# Minibinder swaps against a eukaryotic methionine aminopeptidase

Target, methionine aminopeptidase: MADEAKRPCAGGDCSNEAGTLQCPTCLKLGMKDSFFCSQECFGRNWVGYFNPYPNFPYTGPLRPVYPLSAKRTVPKTIPHPDYAADGIPKTSRSLLRPNKVELLDAKAQEGMRTVCRLAREVLDIAAAALRPGITTDEIDEIVHKACIERDSYPSPLNYNHFPKSVCTSVNEVICHGIPDKRVLLDGDIVNLDVTLYHKGYHGDLNETYYVGDRARADPDSVRVVETARECLDAAIQLVKPGALYRDFGNVIEKHAKSRGCSVIRTYVGHGINSVFHAPPNIPHYAKNKAVGECKPGMTFTIEPMVALGKYRDVTWPDNWTSTTIDGKRTAQFEHTLLVTETGVEILTARTANSPGGPIPMPETNGSA

Starting minibinder: MAYLLFTRKELKEKIEEAFEKGGEESLKKFIEDNDITEAFIESLIIFAKNDYGLSEELLQYLKEYVRRNR

This is the structural model for those sequences.
Amino acid sequence: MADEAKRPCAGGDCSNEAGTLQCPTCLKLGMKDSFFCSQECFGRNWVGYFNPYPNFPYTGPLRPVYPLSAKRTVPKTIPHPDYAADGIPKTSRSLLRPNKVELLDAKAQEGMRTVCRLAREVLDIAAAALRPGITTDEIDEIVHKACIERDSYPSPLNYNHFPKSVCTSVNEVICHGIPDKRVLLDGDIVNLDVTLYHKGYHGDLNETYYVGDRARADPDSVRVVETARECLDAAIQLVKPGALYRDFGNVIEKHAKSRGCSVIRTYVGHGINSVFHAPPNIPHYAKNKAVGECKPGMTFTIEPMVALGKYRDVTWPDNWTSTTIDGKRTAQFEHTLLVTETGVEILTARTANSPGGPIPMPETNGSA
Amino acid sequence: MAYLLFTRKELKEKIEEAFEKGGEESLKKFIEDNDITEAFIESLIIFAKNDYGLSEELLQYLKEYVRRNR
């Protein structure tokens, strides 16, 4: 009664007086003040309407869309990592830097091959479901079920209290995007970052995908995605016994700069085995101070995050979602790698059936 | 999943602890031992400003650290 006469439209930048049109989902959630001036204004504003942090100074157009779906559960018959119950990755936290890098025996290497093959399968299943109209929460459900079908625990679940089973990083999100109710749009790019825990080992990979034809036609999106892909490929070519950790970032950043892109510095690649994040740290930027060299039997990731604009980042109030400071798009690719006696084995390699893959850059002003 | 040793909240707590126990030298050692970049420190400064304050002395040290290492 007191709110009926001069209610502003709930649309973000709308100055119109609200009518009687009310958000159905808001009513289900008990939110009584969500009135819009028109169906068109409601449609334009819906994606960001359930934002729990409306006053945060977002760097780009992306907004969280809550409530998050109920926490998904993993059957107790599937082995759980040490952090599954309380969110605390105890072994990872007990490792000191520079801790000794674990060199895996043949049994452990085979365990890593198995989990990484399964992780690739899960990523490819999720990627095949990407289309305009699906939510990132629906992608999380697909990943969660695919992990369980493979007798695997989705490693992100409850890792430092991460609330979901896969990271879904859209557009300006560098990494650690939380699956929510946001609908993917024609023109989006999205990174899916999948890690499985299977019979005591973690396997980790990610790729950035184009959502719809508008994404594949956007020169800036193609430039950043294909640059990130090329950066990973360039770094992998260096991997062999004796390769210095510090040298990967030199090759990555040189290539990124040649395409007019920058390299994220805050997040690094990492050792991975029976521990999700283990020594060593693998920086992706040039002139880093990493110490150490590749030795046969070690397993680790390289996962460059490449940005169209500045490399600096901001974290959302959810404590996970990291975005570029200028809101420009960013892309990432990741493999889990095994150093062999003579070179490298890409444990998470694409197969003939893997969706996506490289597309030609339409135009590059920075190419040699 | 790209590695961040601490959440920004946890990192803030560790930085405050190091600074309280041993001042600038202890903090510098913590940053170096954990390979914490100037970009991560800058991200922490922004994060703390929004939700969690830092003491003025610590904030000035961290800002100077970022400036020197850009």
């Amino acid at each position: 009664m007191a709110d009926e006469a001069k209610r502003p439209c709930a649309g973000g930048d709308c100055s119109n007086e609200a009518g009687t049109l009310q958000c159905p989902t808001c009513l289900k959630l008990g939110m009584k003040d969500s009135f819009f001036c028109s169906q068109e204004c409601f449609g334009r504003n819906w994606v960001g309407y359930f934002n729990p942090y409306p006053n945060f100074p977002y760097t780009g157009p992306l907004r969280p869309v809550y409530p998050l779906s109920a926490k998904r559960t993993v059957p107790k018959t599937i082995p759980h990592p040490d952090y599954a119950a309380d969110g605390i990755p105890k072994t990872s936290r007990s490792l000191l830097r520079p801790n000794k890098v674990e060199l895996l025996d043949a049994k452990a290497q085979e365990g890593m091959r198995t989990v990484c093959r399964l992780a690739r399968e899960v990523l490819d299943i999720a990627a095949a479901a990407l289309r305009p109209g699906i939510t990132t929460d629906e992608i999380d459900e697909i990943v969660h079920k695919a992990c369980i079908e493979r007798d695997s625990y989705p490693s992100p679940l409850n890792y430092n209290h991460f609330p979901k089973s896969v990271c879904t990083s859209v557009n300006e999100v560098i990494c650690h995007g939380i699956p929510d109710k946001r609908v993917l749009l024609d023109g989006d790019i999205v990174n899916l970052d999948v890690t499985l825990y299977h019979k005591g080992y973690h396997g980790d990979l990610n790729e950035t995908y184009y959502v719809g034809d508008r994404a594949r036609a956007d020169p800036d999106s193609v430039r950043v995605v294909e640059t990130a892909r090329e950066c990973l490929d360039a770094a992998i070519q260096l991997v062999k016994p004796g390769a210095l950790y510090r040298d990967f970032g030199n090759v990555i950043e040189k290539h990124a700069k040649s395409r007019g892109c920058s390299v994220i510095r805050t997040y690094v690649g990492h050792g991975i085995n029976s521990v999700f994040h283990a020594p060593p740290n693998i920086p992706h930027y040039a002139k880093n101070k990493a110490v150490g060299e590749c030795k046969p039997g070690m397993t680790f990731t390289i996962e460059p995050m490449v940005a169209l604009g500045k490399y600096r980042d901001v974290t959302w109030p959810d404590n996970w979602t990291s975005t570029t400071i200028d809101g420009k798009r960013t892309a990432q690719f990741e493999h889990t790698l095994l150093v062999t006696e003579t070179g490298v084995e890409i444990l998470t390699a694409r197969t003939a059936n893997s969706p996506g893959g490289p597309i030609p850059m339409p135009e590059t002003n920075g190419s040699a | 999943m790209a590695y961040l040793l601490f959440t920004r909240k946890e990192l803030k707590e560790k930085i405050e602890e190091a600074f309280e126990k041993g001042g600038e030298e202890s903090l510098k050692k913590f940053i170096e031992d954990n390979d914490i970049t100037e970009a991560f420190i800058e991200s922490l400064i922004i994060f703390a400003k929004n939700d969690y304050g830092l003491s003025e002395e610590l904030l000035q040290y961290l800002k100077e650290y970022v400036r020197r290492n850009r």

The structures were predicted and every change in binding was scored from them by a computational model, with nothing measured.

(1) The first candidate carried E42Y, in the binder's third helix, and was a far better predicted binder than the starting design. E42 had rested against target R312 and formed a salt bridge with it. The tyrosine kept the packing, while binder E38 left target R265 to pair with R312 and lie against target Y311. Binder L4 also reached target T266. The likely benefit was a broad aromatic face for the arginine, with a nearby glutamate still answering its charge. The swap was kept.

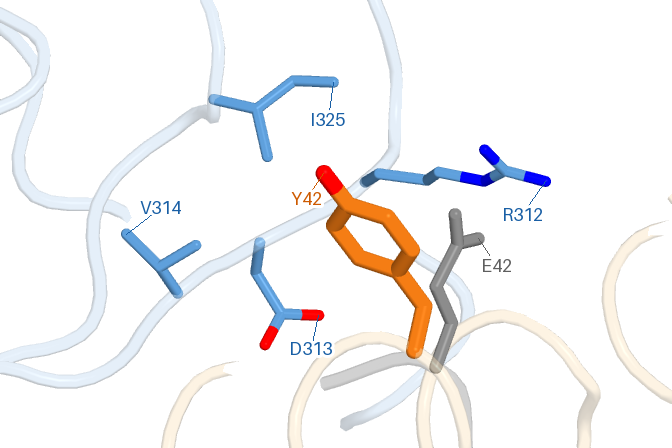
E42Y beside target R312, D313, V314 and I325, with the old side chain gray, the new one orange and target residues blue. Dashes in these pictures mark polar contacts in a single prediction; only those that persist from model to model count as bonds in the text.

(2) With A2P and E20R, predicted affinity was higher than for the best design so far. In the binder's N-terminal loop, A2 had touched target Y267 and M305 and made backbone hydrogen bonds to H176 and E303. Proline gave up the bond to E303 but added packing against target C175, H176, E303 and Q332. Next to it, binder M1 traded target P156 for C167 and gained backbone hydrogen bonds to E303 and E334. Position 20, in the first helix, had no lasting contact with either side chain. A rigid ring that filled the pocket and positioned M1 is a plausible explanation, although proline was not tested alone. Both swaps were carried forward.

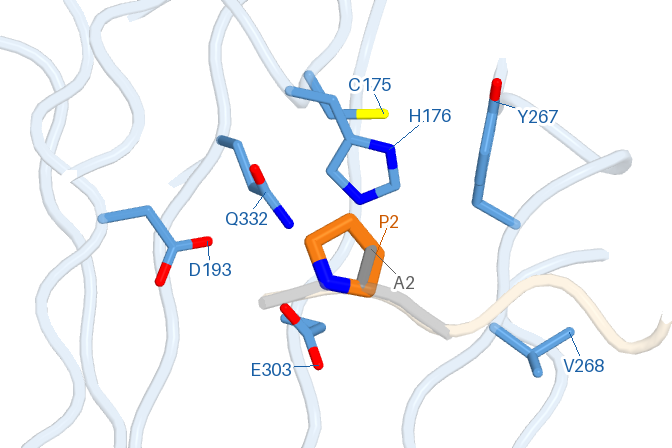
A2P among target C175, H176, D193, Y267, V268, E303 and Q332.

(3) T7L, in the loop before the binder's first helix, was predicted to weaken binding greatly relative to the best design so far. T7 had made no consistent contact with the target, and the leucine variant could not be placed reliably, so the contacts offered no explanation. The candidate was dropped.

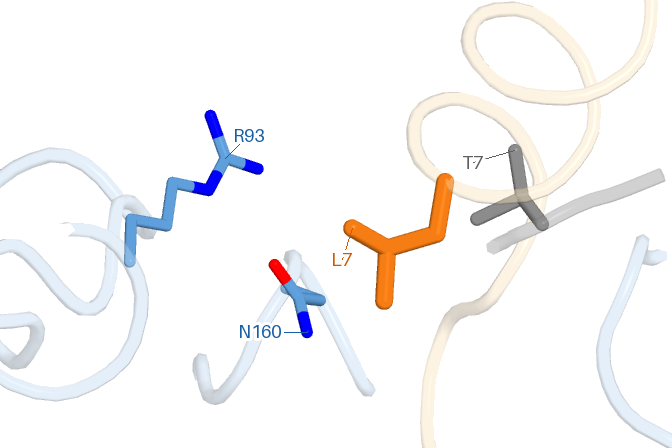
T7L laid onto the earlier design's pose, near target R93 and N160.

(4) Pairing P2A with L4M, both in the N-terminal loop, gave a candidate far inferior by the score to the best design so far. Alanine returned to its smaller set of packing partners, and binder M1 lost its contact with target C167 and its backbone bonds to E303 and E334. L4 had lain against target T266 and Y267, whereas methionine touched only Y267. The reversal around M1 supported the idea that proline organized the N-terminus, though L4M may have shared the blame. Neither swap was retained.

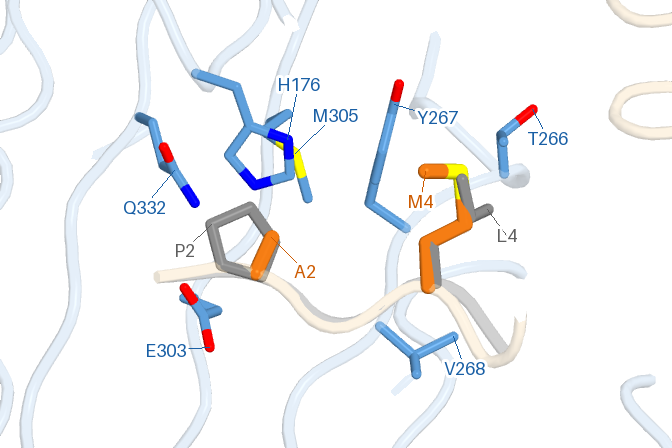
P2A and L4M with target H176, T266, Y267, V268, E303, M305 and Q332.

(5) M1H with L4T made a much poorer predicted binder than the best design so far. M1 had sat in a largely aromatic pocket formed by target Y159, C167, H176, F276, H277 and W320. Histidine preserved the backbone hydrogen bonds and added side-chain bonds to target D193, T195 and D204, but no longer packed against Y159, H176, H277 or W320. Threonine at binder position 4 kept only target Y267. The new polar bonds may have been a poor exchange for methionine's hydrophobic fit, though the two swaps were not separated. That reading suits an enzyme that removes N-terminal methionine from proteins. Both swaps were discarded.

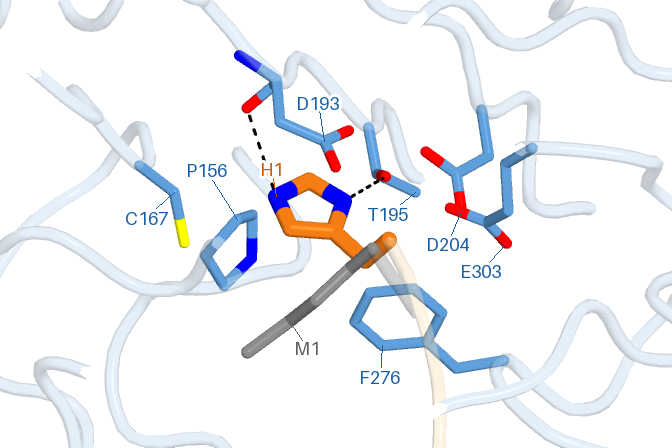
M1H among target P156, C167, D193, T195, D204, F276 and E303.

(6) After L4S and R8T, predicted affinity was much lower than for the best design so far. R8, at the start of the binder's first helix, had formed a salt bridge with target D313 and hydrogen bonds with Y267 and T315. The short, neutral threonine only grazed T315. Serine at position 4 touched target Y267 but not T266. Binder S43 moved its hydrogen bond from target D313 to the backbone of T315, and binder A39 met target R312. D313 thus lost both binder R8 and S43 as partners, which probably mattered, as may the loss of hydrophobic bulk at position 4. The candidate was set aside.

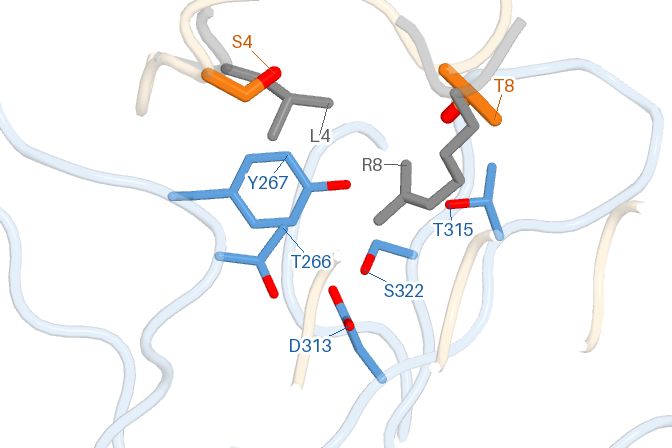
R8T and L4S with target T266, Y267, D313, T315 and S322.

(7) The single swap I46R, in the third helix, was inferior by the score to the best design so far. Isoleucine and arginine both lay against target V314, so no lost contact accounted for the result. A compact hydrophobic side chain may simply suit a valine neighbor better than a long charged one. I46 stayed.

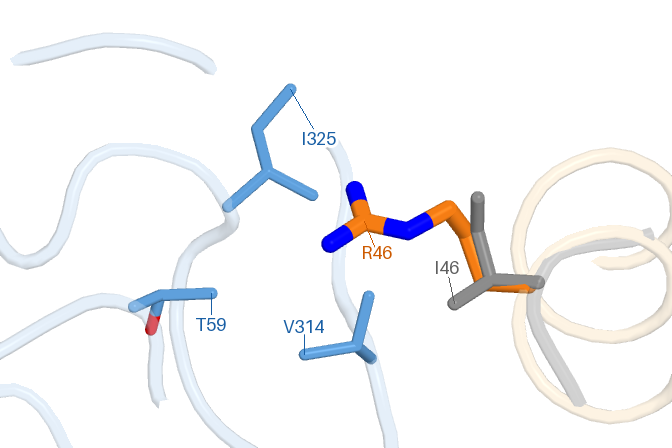
I46R near target T59, V314 and I325.

(8) Together, T7L, N34Y and F40V were predicted to strengthen binding over the best design so far. Two previously unengaged binder positions found hydrophobic partners: L7 met target W320, and Y34, in the second helix, met target L96. V40 rested on target T266 as phenylalanine had. Binder K9 gained a backbone hydrogen bond to target N319, while binder A39 and F47 settled against target R265 and T315, respectively. In exchange, binder T37 left target Y285 and binder E38 left target Y311. Since T7L alone had fared badly in candidate 3, its effect apparently depended on the accompanying swaps. All three were carried forward.

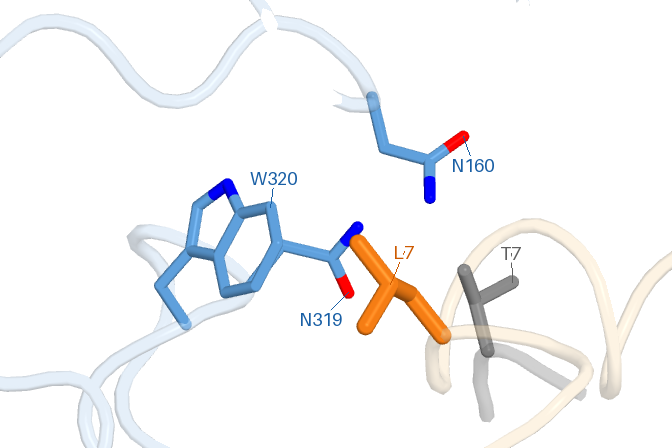
T7L near target N160, N319 and W320.

(9) The third-helix swaps A39L and Y42E produced a far poorer predicted binder than the best design so far. The binder shifted on the target. A39 had touched target R265, but leucine lay against P283, K289 and A290. Position 42 left target R312 and hydrogen-bonded to Y285 and the backbone of K289. Other contacts formed, including binder I46 with target R265, but binder L7 and R8 lost their packing with target W320 and T315, and binder K9 its bond to target N319. Because earlier E42 had reached R312, crowding by leucine is a possible cause of the shift, though it was not isolated. Neither swap was kept.

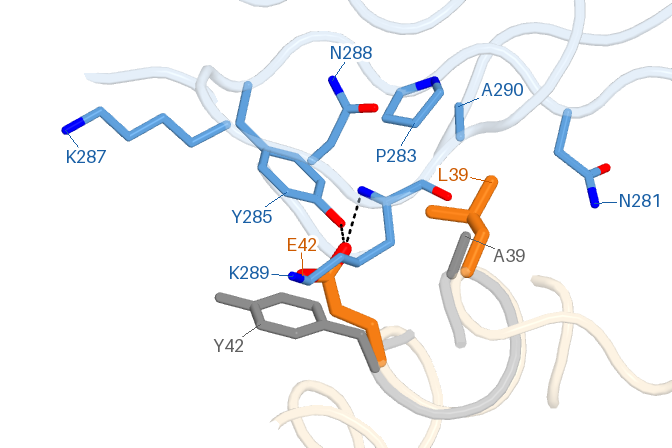
A39L and Y42E, with the old binder laid onto the new pose, near target N281, P283, Y285, K287, N288, K289 and A290.

(10) A candidate combining L4I and K9R was superior by the score to the best design so far. Isoleucine held target Y267 and let go of T266, which suggests that losing T266 did not by itself explain candidates 4 to 6. R9, in the first helix, repeated the lysine's interactions: a hydrogen bond to the backbone of target P317, plus packing and a backbone hydrogen bond with N319. Binder R8 lost its hydrogen bond to target T315. The contacts did not explain the gain. Both swaps were adopted.

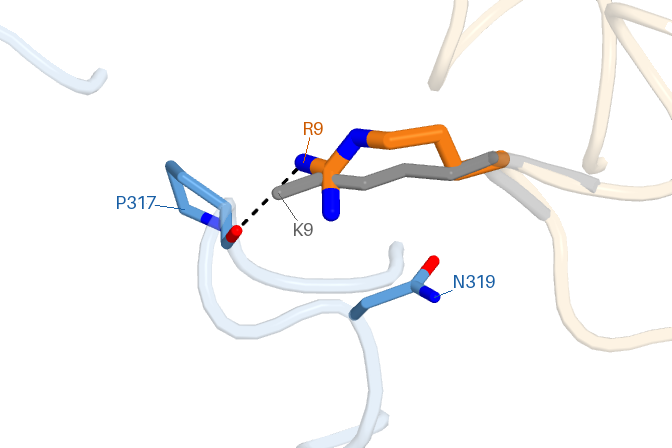
K9R beside target P317 and N319.

(11) R8P, D33E and I46R were predicted to weaken binding compared with the best design so far. Proline still touched target T315 but could not reproduce the arginine's salt bridge to D313 or hydrogen bond to Y267. In the second helix, D33 had paired with target R97, which glutamate only brushed. R46 stayed against target V314. The lost salt bridges plausibly contributed, but I46R had been unfavorable alone, so the cost could not be apportioned. The swaps were dropped.

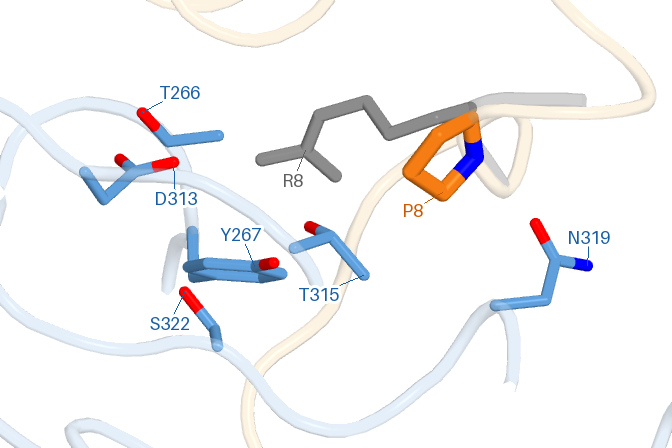
R8P with target T266, Y267, D313, T315, N319 and S322.

(12) For D35K, I46R and N50H, predicted affinity was lower than for the best design so far. Binder loop position 35 had no persistent target contact before or after. Histidine at position 50, in the third helix, lay against target F56 and P57 just as asparagine had. Position 46 moved from target V314 to target I325. Given candidate 7, I46R was the likeliest cause, although the other swaps could not be cleared. None was retained.

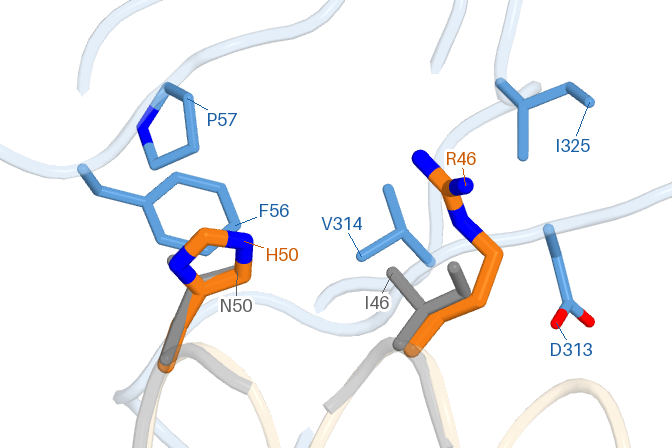
I46R and N50H with target F56, P57, D313, V314 and I325.

(13) The candidate bearing R8P, E17K and D51T was far inferior by the score to the best design so far. No dependable bound arrangement emerged, so its new contacts were unknown. Of the replaced residues, only R8 had steadily engaged the target, through Y267, D313 and T315. R8P had also been part of the milder loss in candidate 11, so removing negative charges in the first helix and at loop position 51 may have added an indirect cost. The candidate was rejected.

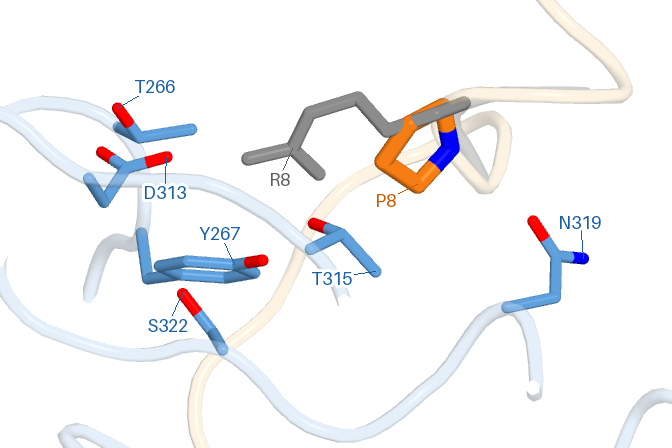
R8P shown with target T266, Y267, D313, T315, N319 and S322.

(14) R8M, R9P and Y34F yielded a much poorer predicted binder than the best design so far. None of the new side chains stayed in contact with the target. Position 8 lost target Y267, D313 and T315, position 9 lost P317 and N319, and position 34 lost what had become only a glancing contact with L96 and R97. Farther away, binder Y3 stopped packing against target V268 and N281, and binder F47 left target T315. Removing both arginines probably unseated the start of the first helix and loosened its surroundings. These swaps were not kept.

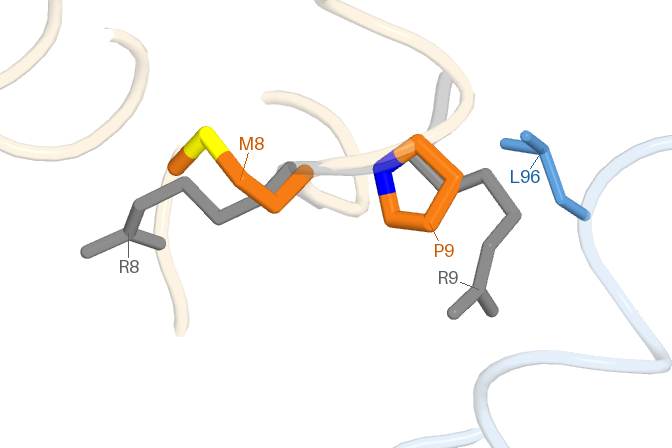
R8M and R9P, with the old binder laid onto the new pose and target L96 drawn.

Candidate 10 was the best design overall, a far better predicted binder than the start, with a confidently modelled interface. It carried A2P, L4I, T7L, K9R, E20R, N34Y, F40V and E42Y.

Final sequence: MPYILFLRRELKEKIEEAFRKGGEESLKKFIEDYDITEAVIYSLIIFAKNDYGLSEELLQYLKEYVRRNR

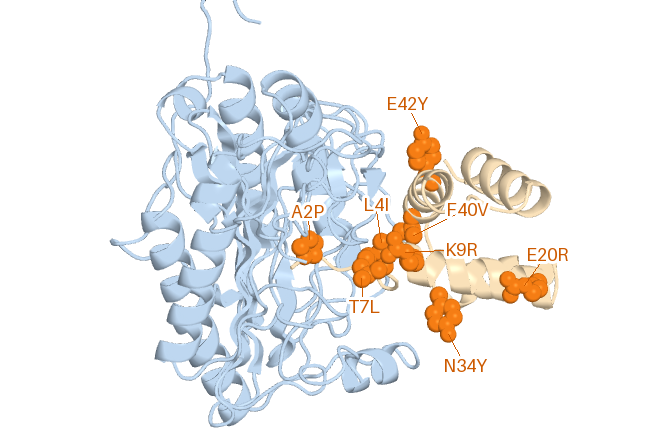
The whole final complex, with the target pale blue, the binder pale orange and side chains that differ from the start as orange spheres.

The predictions favored a binder whose N-terminus filled the target's pocket. Methionine at position 1 lay among aromatic side chains, proline at 2 fitted against target H176 and Y267, and binder Y3, never varied, paired backbone to backbone with target V268. A branched hydrophobic residue, isoleucine or leucine, suited position 4. Outside the pocket, the favored design had R8 reaching target D313, a long basic residue at 9 beside target P317 and N319, and acidic E10, D33 and E38 facing target R93, R97 and R312. Along the third helix, the predictions preferred a small residue at 39, tyrosine at 42 against target R312, and isoleucine at 46 against target V314. Leucine at 7 was favored only alongside N34Y and F40V. The predictions argued against arginine at 46 and, on the evidence of combined swaps, against replacing M1, P2 or R8, putting a small polar residue at 4, or adding bulk at 39.